# Mutating a minibinder against a cyclic nucleotide-binding domain

A tryptophan stands on a strand at the edge of this binding site, which continues across helices rich in leucine and valine. The target is a cyclic nucleotide-binding domain-containing protein from an unclassified Synechococcus, possibly just one domain of it.

Target sequence: MSQSTPELSTIAALSGSRPTRHVKAGDIIFQPGDHGDVLYGVVSGTIALTWGSELSETVGPGGCFGVGALVDPEHRRFGTATAISDAELLEMDRPEFLFAVQELPMFGLEMLHDLECRLQELKRSVAER

Starting binder, 65 residues in three helices: SMSLEEIIEELERVAESGSPEALLKALEAVDVLRFFMSEGGDDPEILRRIDAIKDRVRERLEAMQ

The two are predicted to dock like this:
């Protein structure tokens, strides 16, 4: 996983001026078929994104998940998001996300950086087949 | 860094032949890409390709259950 800036990420900065949601280890944030109109930013803790019994990846502080909510008004969650640890989350719907990017343009740049990192990992995995 | 076309071609390749793990990673990447392309008023053909990638990835993941 690419390293976001430590606790000084834009998610951390945004958490200082917005309410956050606290979840406990084992809590399910969403599951397949749920309607979802918010994305999540991880302020602290670790979230697992899973599909089926064995496919997973993790999202830690500074990362985002559930971005599909921003692109599809009828968005249904594809997988399960579960807190692996106690966690503190930001929730943002589309207007809140757009406002956050306008207030702090580095937030959008961090998301694009994460996209590039994820794509480089995909290139490496395909190339090895 | 990758050009937009290279990004889309890589995701198309993952959607067709990627491992289950690659497919899962592609879901979040596709959504980020889709969001930024739609905000930029991008070419409808680009948006159509991105949407087809997402559909194919979901289809393959569902078939694996």
């Amino acid at each position: 996983m690419s390293q976001s800036t430590p606790e000084l990420s834009t998610i951390a900065a945004l958490s200082g001026s917005r309410p956050t949601r606290h979840v406990k280890a084992g809590d399910i944030i969403f599951q397949p078929g749920d309607h979802g109109d918010v994305l999540y930013g991880v302020v602290s803790g670790t979230i697992a994104l899973t599909w089926g019994s064995e496919l997973s990846e993790t999202v830690g502080p500074g990362g985002c998940f559930g971005v599909g909510a921003l692109v599809d008004p009828e968005h249904r969650r594809f997988g399960t998001a579960t807190a692996i640890s106690d966690a503190e989350l930001l929730e943002m719907d589309r207007p809140e996300f757009l406002f956050a990017v306008q207030e702090l343009p580095m937030f959008g740049l961090e998301m694009l950086h994460d996209l590039e990192c994820r794509l480089q990992e995909l290139k490496r995995s395909v190339a090895e087949r | 860094s990758m050009s937009l076309e290279e990004i889309i071609e890589e995701l198309e390749r993952v959607a067709e032949s990627g491992s289950p793990e690659a497919l899962l990673k592609a879901l979040e990447a596709v959504d980020v890409l889709r969001f930024f392309m739609s905000e930029g008023g991008d070419d409808p053909e680009i948006l159509r390709r991105i949407d087809a990638i997402k559909d194919r990835v979901r289809e393959r993941l569902e078939a694996m259950q």

All structures and changes in binding here come from computation, with none measured. Each mutant alters the binder and is compared with the baseline, the best design so far.

## 1. E21Y

E21Y comes out far behind in the prediction. E21, on binder helix 2, only grazes target L55, and the tyrosine mutant cannot be placed reliably on the target. A bulky ring may fit poorly beside this strand, though so faint a contact explains little.

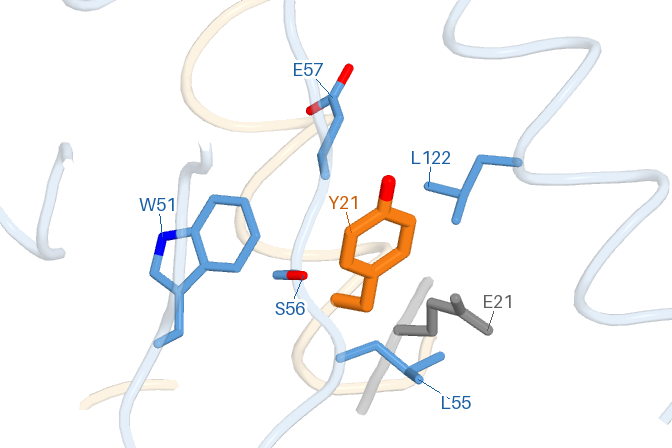
E21Y near target L55, S56 and E57, with the old side chain gray, the new one orange and target residues blue. Dashes in these pictures mark polar contacts in a single prediction; the discussion ignores those that don't recur across predictions.

## 2. L24M, A29Q and E62V

Together, L24M, A29Q and E62V rank far lower. In the baseline, L24 rests on target L55 and S56, A29 on R118, and E62, from helix 3, on F78. No dependable complex emerges, and the loss cannot be assigned to any one mutation.

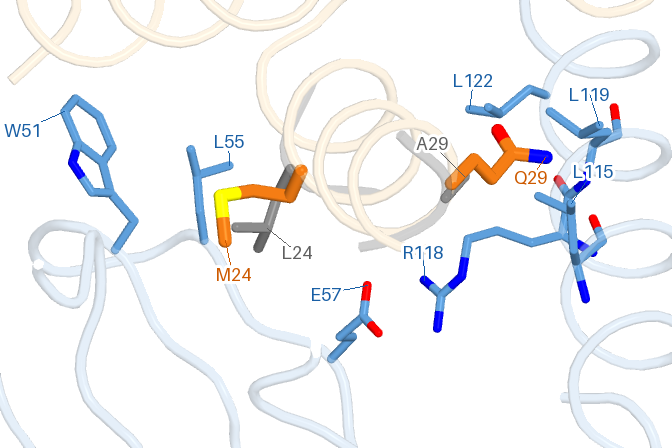
L24M and A29Q laid onto the baseline pose, near target L55, L115 and R118.

## 3. R13S

R13S leaves the prediction essentially unchanged, so the baseline stays. Arginine and serine alike just brush target V126 from helix 1, suggesting that the long, charged side chain contributes little in this design.

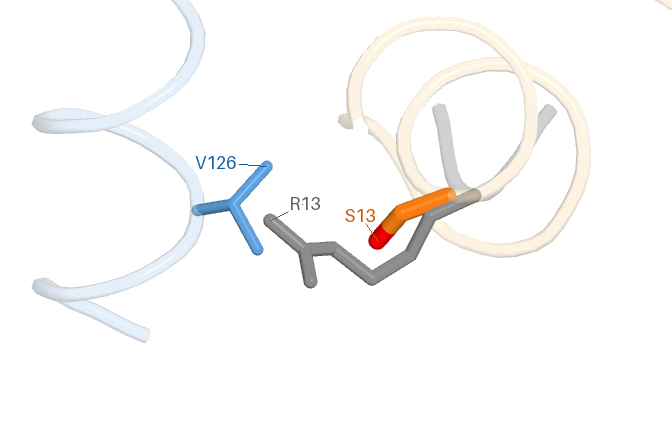
R13S beside target V126.

## 4. L24I, R34F and R58D

The predicted effect of L24I, R34F and R58D is strongly negative. Besides the strand contact of L24, they alter R34, which lies against target V71, and R58, which lies against F78. The mutant has no trustworthy placement. Arginine offers a long hydrocarbon stem as well as charge, so losing either could matter.

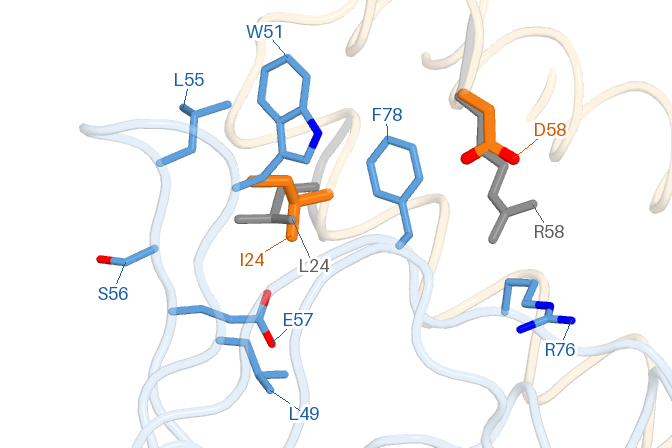
L24I and R58D laid onto the baseline pose, near target L55, S56 and F78.

## 5. K25H

K25H ranks lower. The lysine on helix 2 stretches along target R118 and L122, whereas the histidine mutant's position is uncertain. A short, rigid ring may be unable to follow the same path.

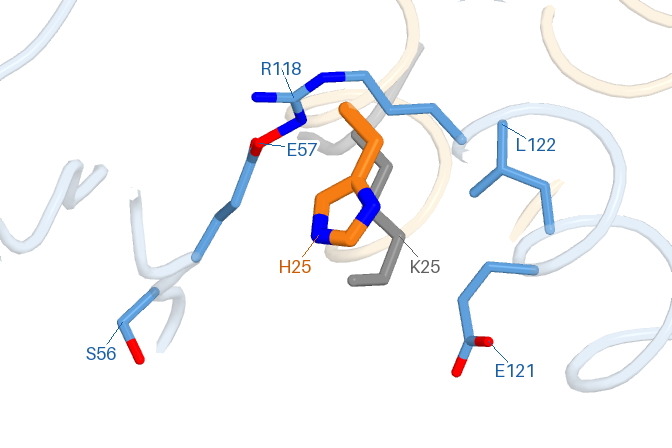
K25H near target R118 and L122.

## 6. E28L, R34P and F36M

With E28L, R34P and F36M, the design falls far behind in the prediction and lacks a reliable binding geometry. Originally, E28 meets target L49 and F65, R34 meets V71, and F36 covers G108 and L112. Proline tends to break helices, making R34P a plausible but unproven cause.

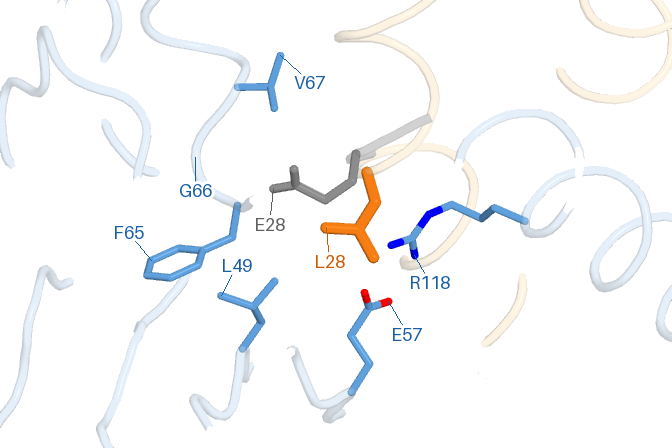
E28L laid onto the baseline pose, near target L49, F65 and V67.

## 7. E39R

E39R has a large negative predicted effect. Binder E39 forms a salt bridge with target R94, and the mutant yields no convincing complex. Reversing the charge probably turns attraction into repulsion.

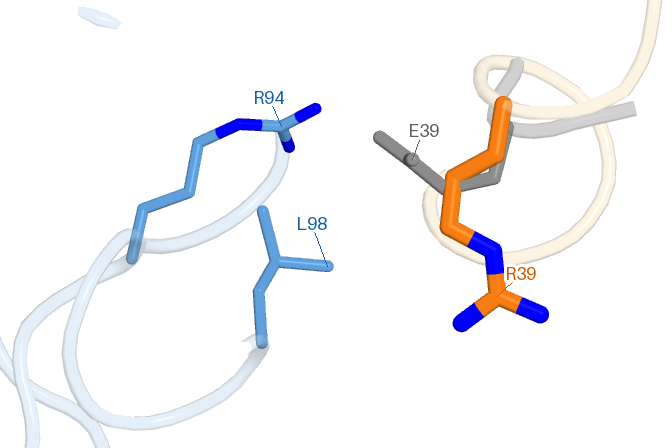
E39R laid onto the baseline pose, beside target R94 and L98.

## 8. L24I

Alone, L24I ranks level with the baseline and is not kept. Leucine contacts target L55 and S56; isoleucine contacts W51 and L55, while binder K25 slips off R118. Either hydrophobic shape seems acceptable, which points toward R34F, R58D or the combination to explain mutant 4.

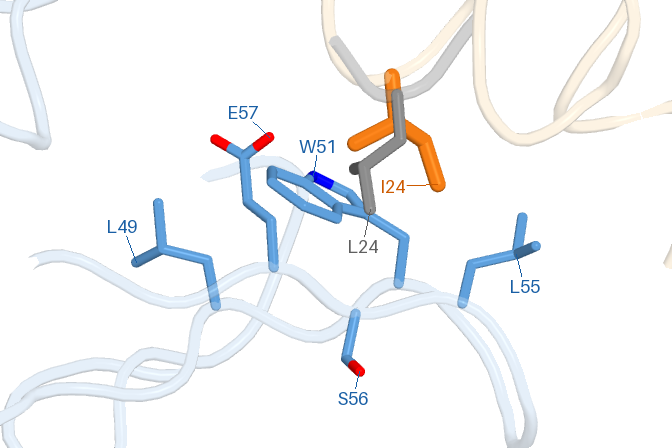
L24I near target W51, L55 and S56.

## 9. F35Y

F35Y ranks far lower. F35, on helix 2, nestles against target L70, F97 and L98, but the tyrosine mutant cannot be positioned with confidence. This oily patch probably offers the added hydroxyl neither room nor a hydrogen-bonding partner.

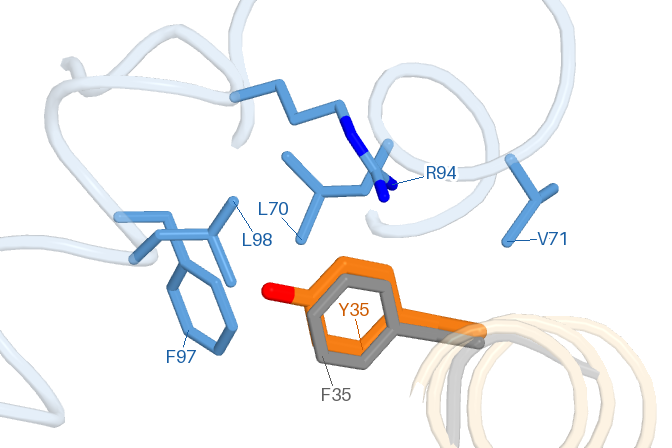
F35Y laid onto the baseline pose, among target L70, F97 and L98.

## 10. F35R

F35R comes out far behind in the prediction, also without a credible complex. It trades the ring lying against target L70, F97 and L98 for a positive charge. Both substitutions suggest that this patch disfavors polar groups.

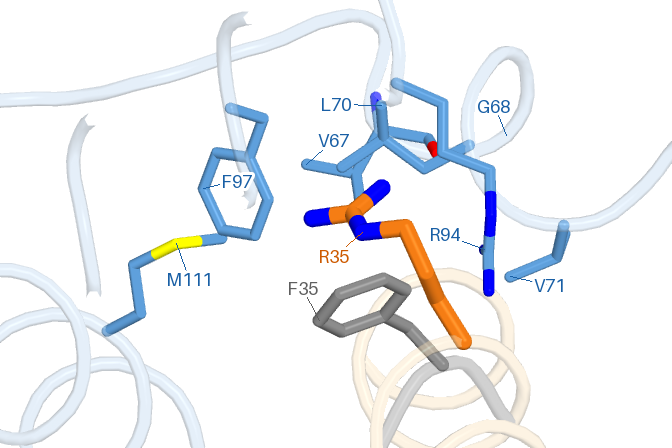
F35R laid onto the baseline pose, near target L70, R94 and F97.

## 11. A22D

A22D comes out ahead in the prediction and becomes the baseline. Alanine, early in helix 2, scarcely reaches target L122 and S125. Aspartate presses against L122 and hydrogen-bonds to S125, while binder E21 settles onto L55 and S56. The gain plausibly comes from giving the serine hydroxyl a polar partner.

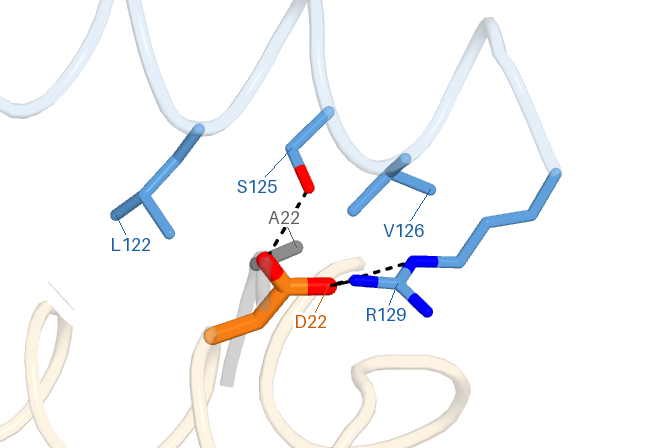
A22D near target L122, S125 and R129.

## 12. S17V

The predicted effect of S17V is positive, and it is carried forward. Serine on helix 1 skims target V126; valine skims both V126 and R129. A nonpolar side chain may suit the neighboring valine, but such light contacts do not fully explain the gain.

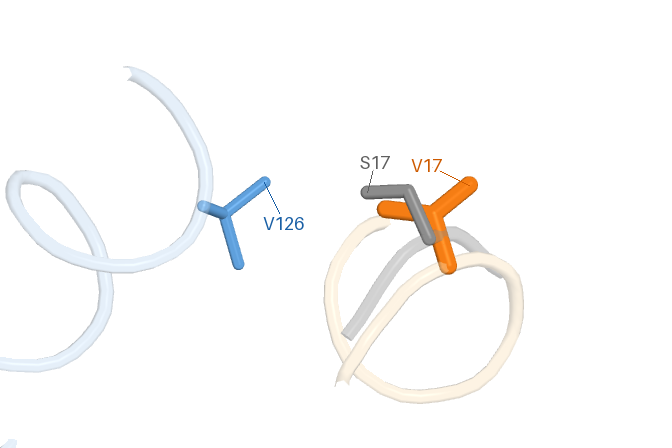
S17V beside target V126.

## 13. D31N

D31N ranks far lower. D31, midway along helix 2, sits against target V67, G68 and V71 and hydrogen-bonds to the G68 backbone. The mutant's placement is unreliable. Asparagine is nearly the same size, so the lost charge is a likely cause.

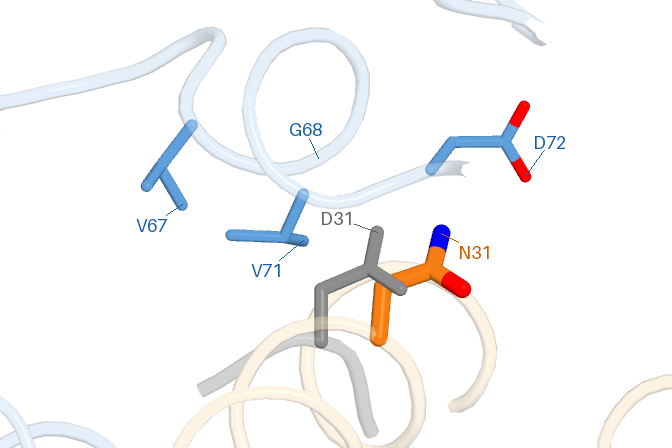
D31N near target V67, G68 and V71.

## 14. E21D

E21D puts the design far behind in the prediction. Despite the nearby like charge of target E54, binder E21 now lies along E54, L55 and S56, with a backbone hydrogen bond to S56. The shorter aspartate only brushes L55 and S56. Binder L24 also leaves L49 and T50, and K25 loses its backbone hydrogen bond to S56. This baseline appears to depend on that close fit along the strands.

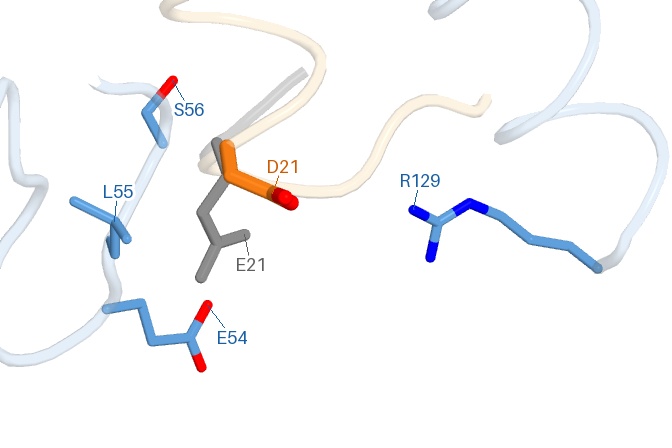
E21D near target E54, L55 and S56.

## 15. E10V, E21D and E28D

Combined, E10V, E21D and E28D rank higher, and all three enter the baseline. On helix 1, valine keeps the contact of E10 with target K123 and adds L122. D21 again only brushes the strand. E28 had contacted L49, F65 and R118 and hydrogen-bonded to the G66 and V67 backbone; D28 instead rests on V67, near the like charge of E57.

Elsewhere, binder M2 gains target Q120, while P20 and L24 move onto L55, P20 leaving W51 and L24 leaving L49 and T50. The binder may have reseated, trading strand contacts for helix contacts. Neither E10V nor E28D is tested alone, but the penalty for E21D evidently depends on context.

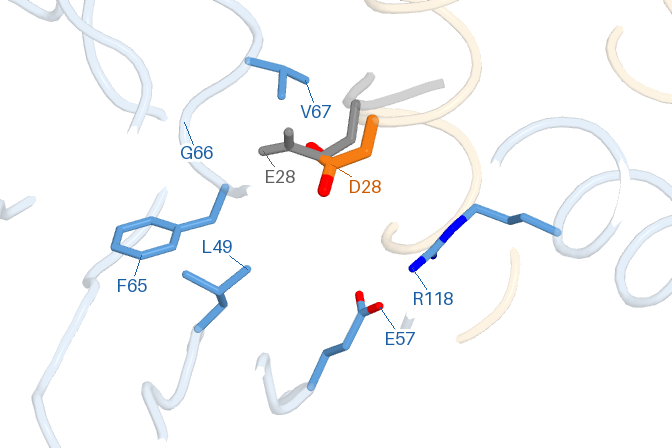
E28D near target E57, F65 and V67.

## 16. D31N

On this baseline, D31N has a negative predicted effect. Both side chains contact target V67, G68 and V71, and the aspartate already lacks its earlier hydrogen bond to G68. The contacts do not explain the drop, though a preference for negative charge would fit both tests.

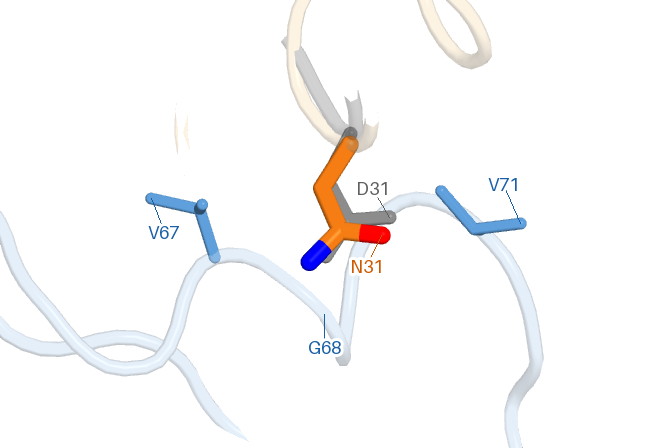
D31N beside target V67, G68 and V71.

## 17. A29L

A29L ranks far lower. Alanine on helix 2 lightly touches target L115, R118 and L119, and leucine engages them fully. However, binder K25 loses its packing against R118, and V32 and L33 lose L115. The larger side chain seems to wedge the helices apart.

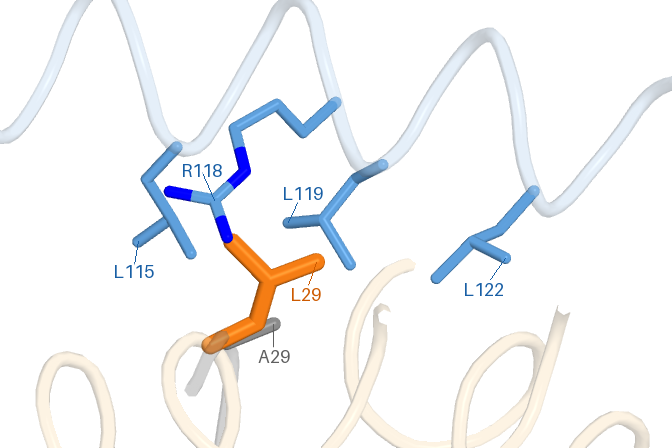
A29L facing target L115, R118 and L119.

## 18. K25I

K25I comes out behind in the prediction. Lysine lies along target R118, with a backbone hydrogen bond to it. Isoleucine contacts R118 and L122 without that bond, and binder V17 loses V126. As with histidine, a shorter, stiffer side chain appears less suitable.

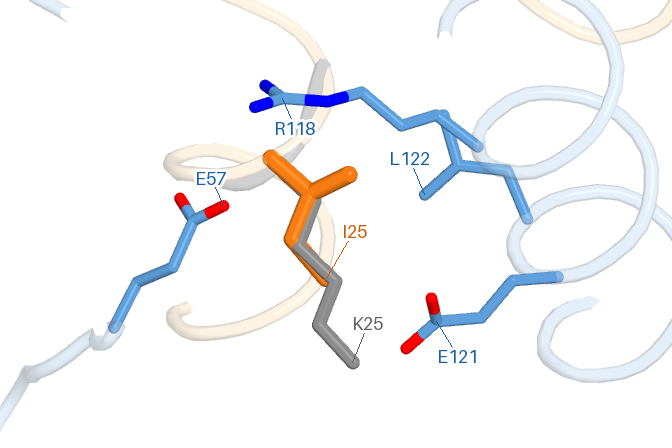
K25I near target R118 and L122.

## What this target wants from a binder

The best design is mutant 15, carrying E10V, S17V, E21D, A22D and E28D. It ranks far above the start, and its interface is predicted with confidence.

Final sequence: SMSLEEIIEVLERVAEVGSPDDLLKALDAVDVLRFFMSEGGDDPEILRRIDAIKDRVRERLEAMQ

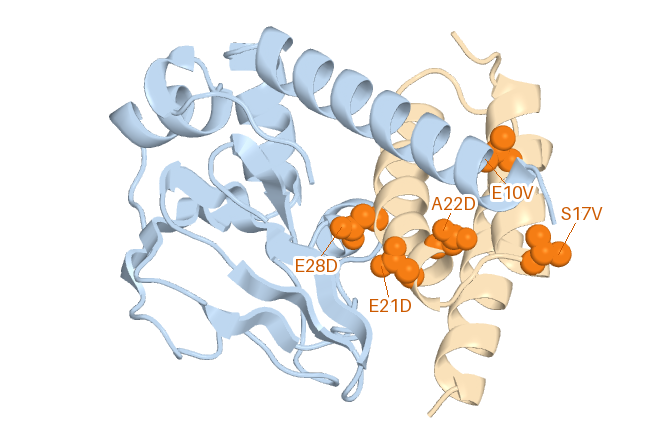
The final complex, target pale blue and binder pale orange, with side chains that differ from the start as orange spheres.

The predictions favor an interface centered on binder helix 2, with phenylalanine at 35 against target L70, F97 and L98. An acid at 39 pairs with R94, and aspartate at 31 sits over V67 and G68. Position 29 is better left small, letting V32 and L33 reach target L115. Position 25 prefers a long, flexible lysine, while 24 accepts leucine or isoleucine beside target L55.

Toward the target's C-terminus, the predictions favor valine at binder position 17, by V126, and aspartate at 22, which in the final model hydrogen-bonds to S125 and forms a salt bridge with R129. Binder V10 against L122, F36 against L112, and helix 3 against W51 and F78 extend the interface, though their separate contributions are untested.

The changes to avoid, according to the predictions, are polar groups at 35, positive charge at 39, loss of charge at 31, bulk at 29, histidine or isoleucine at 25, and tyrosine at 21. Aspartate at 21 is favored only in company with the mutations at 10 and 28.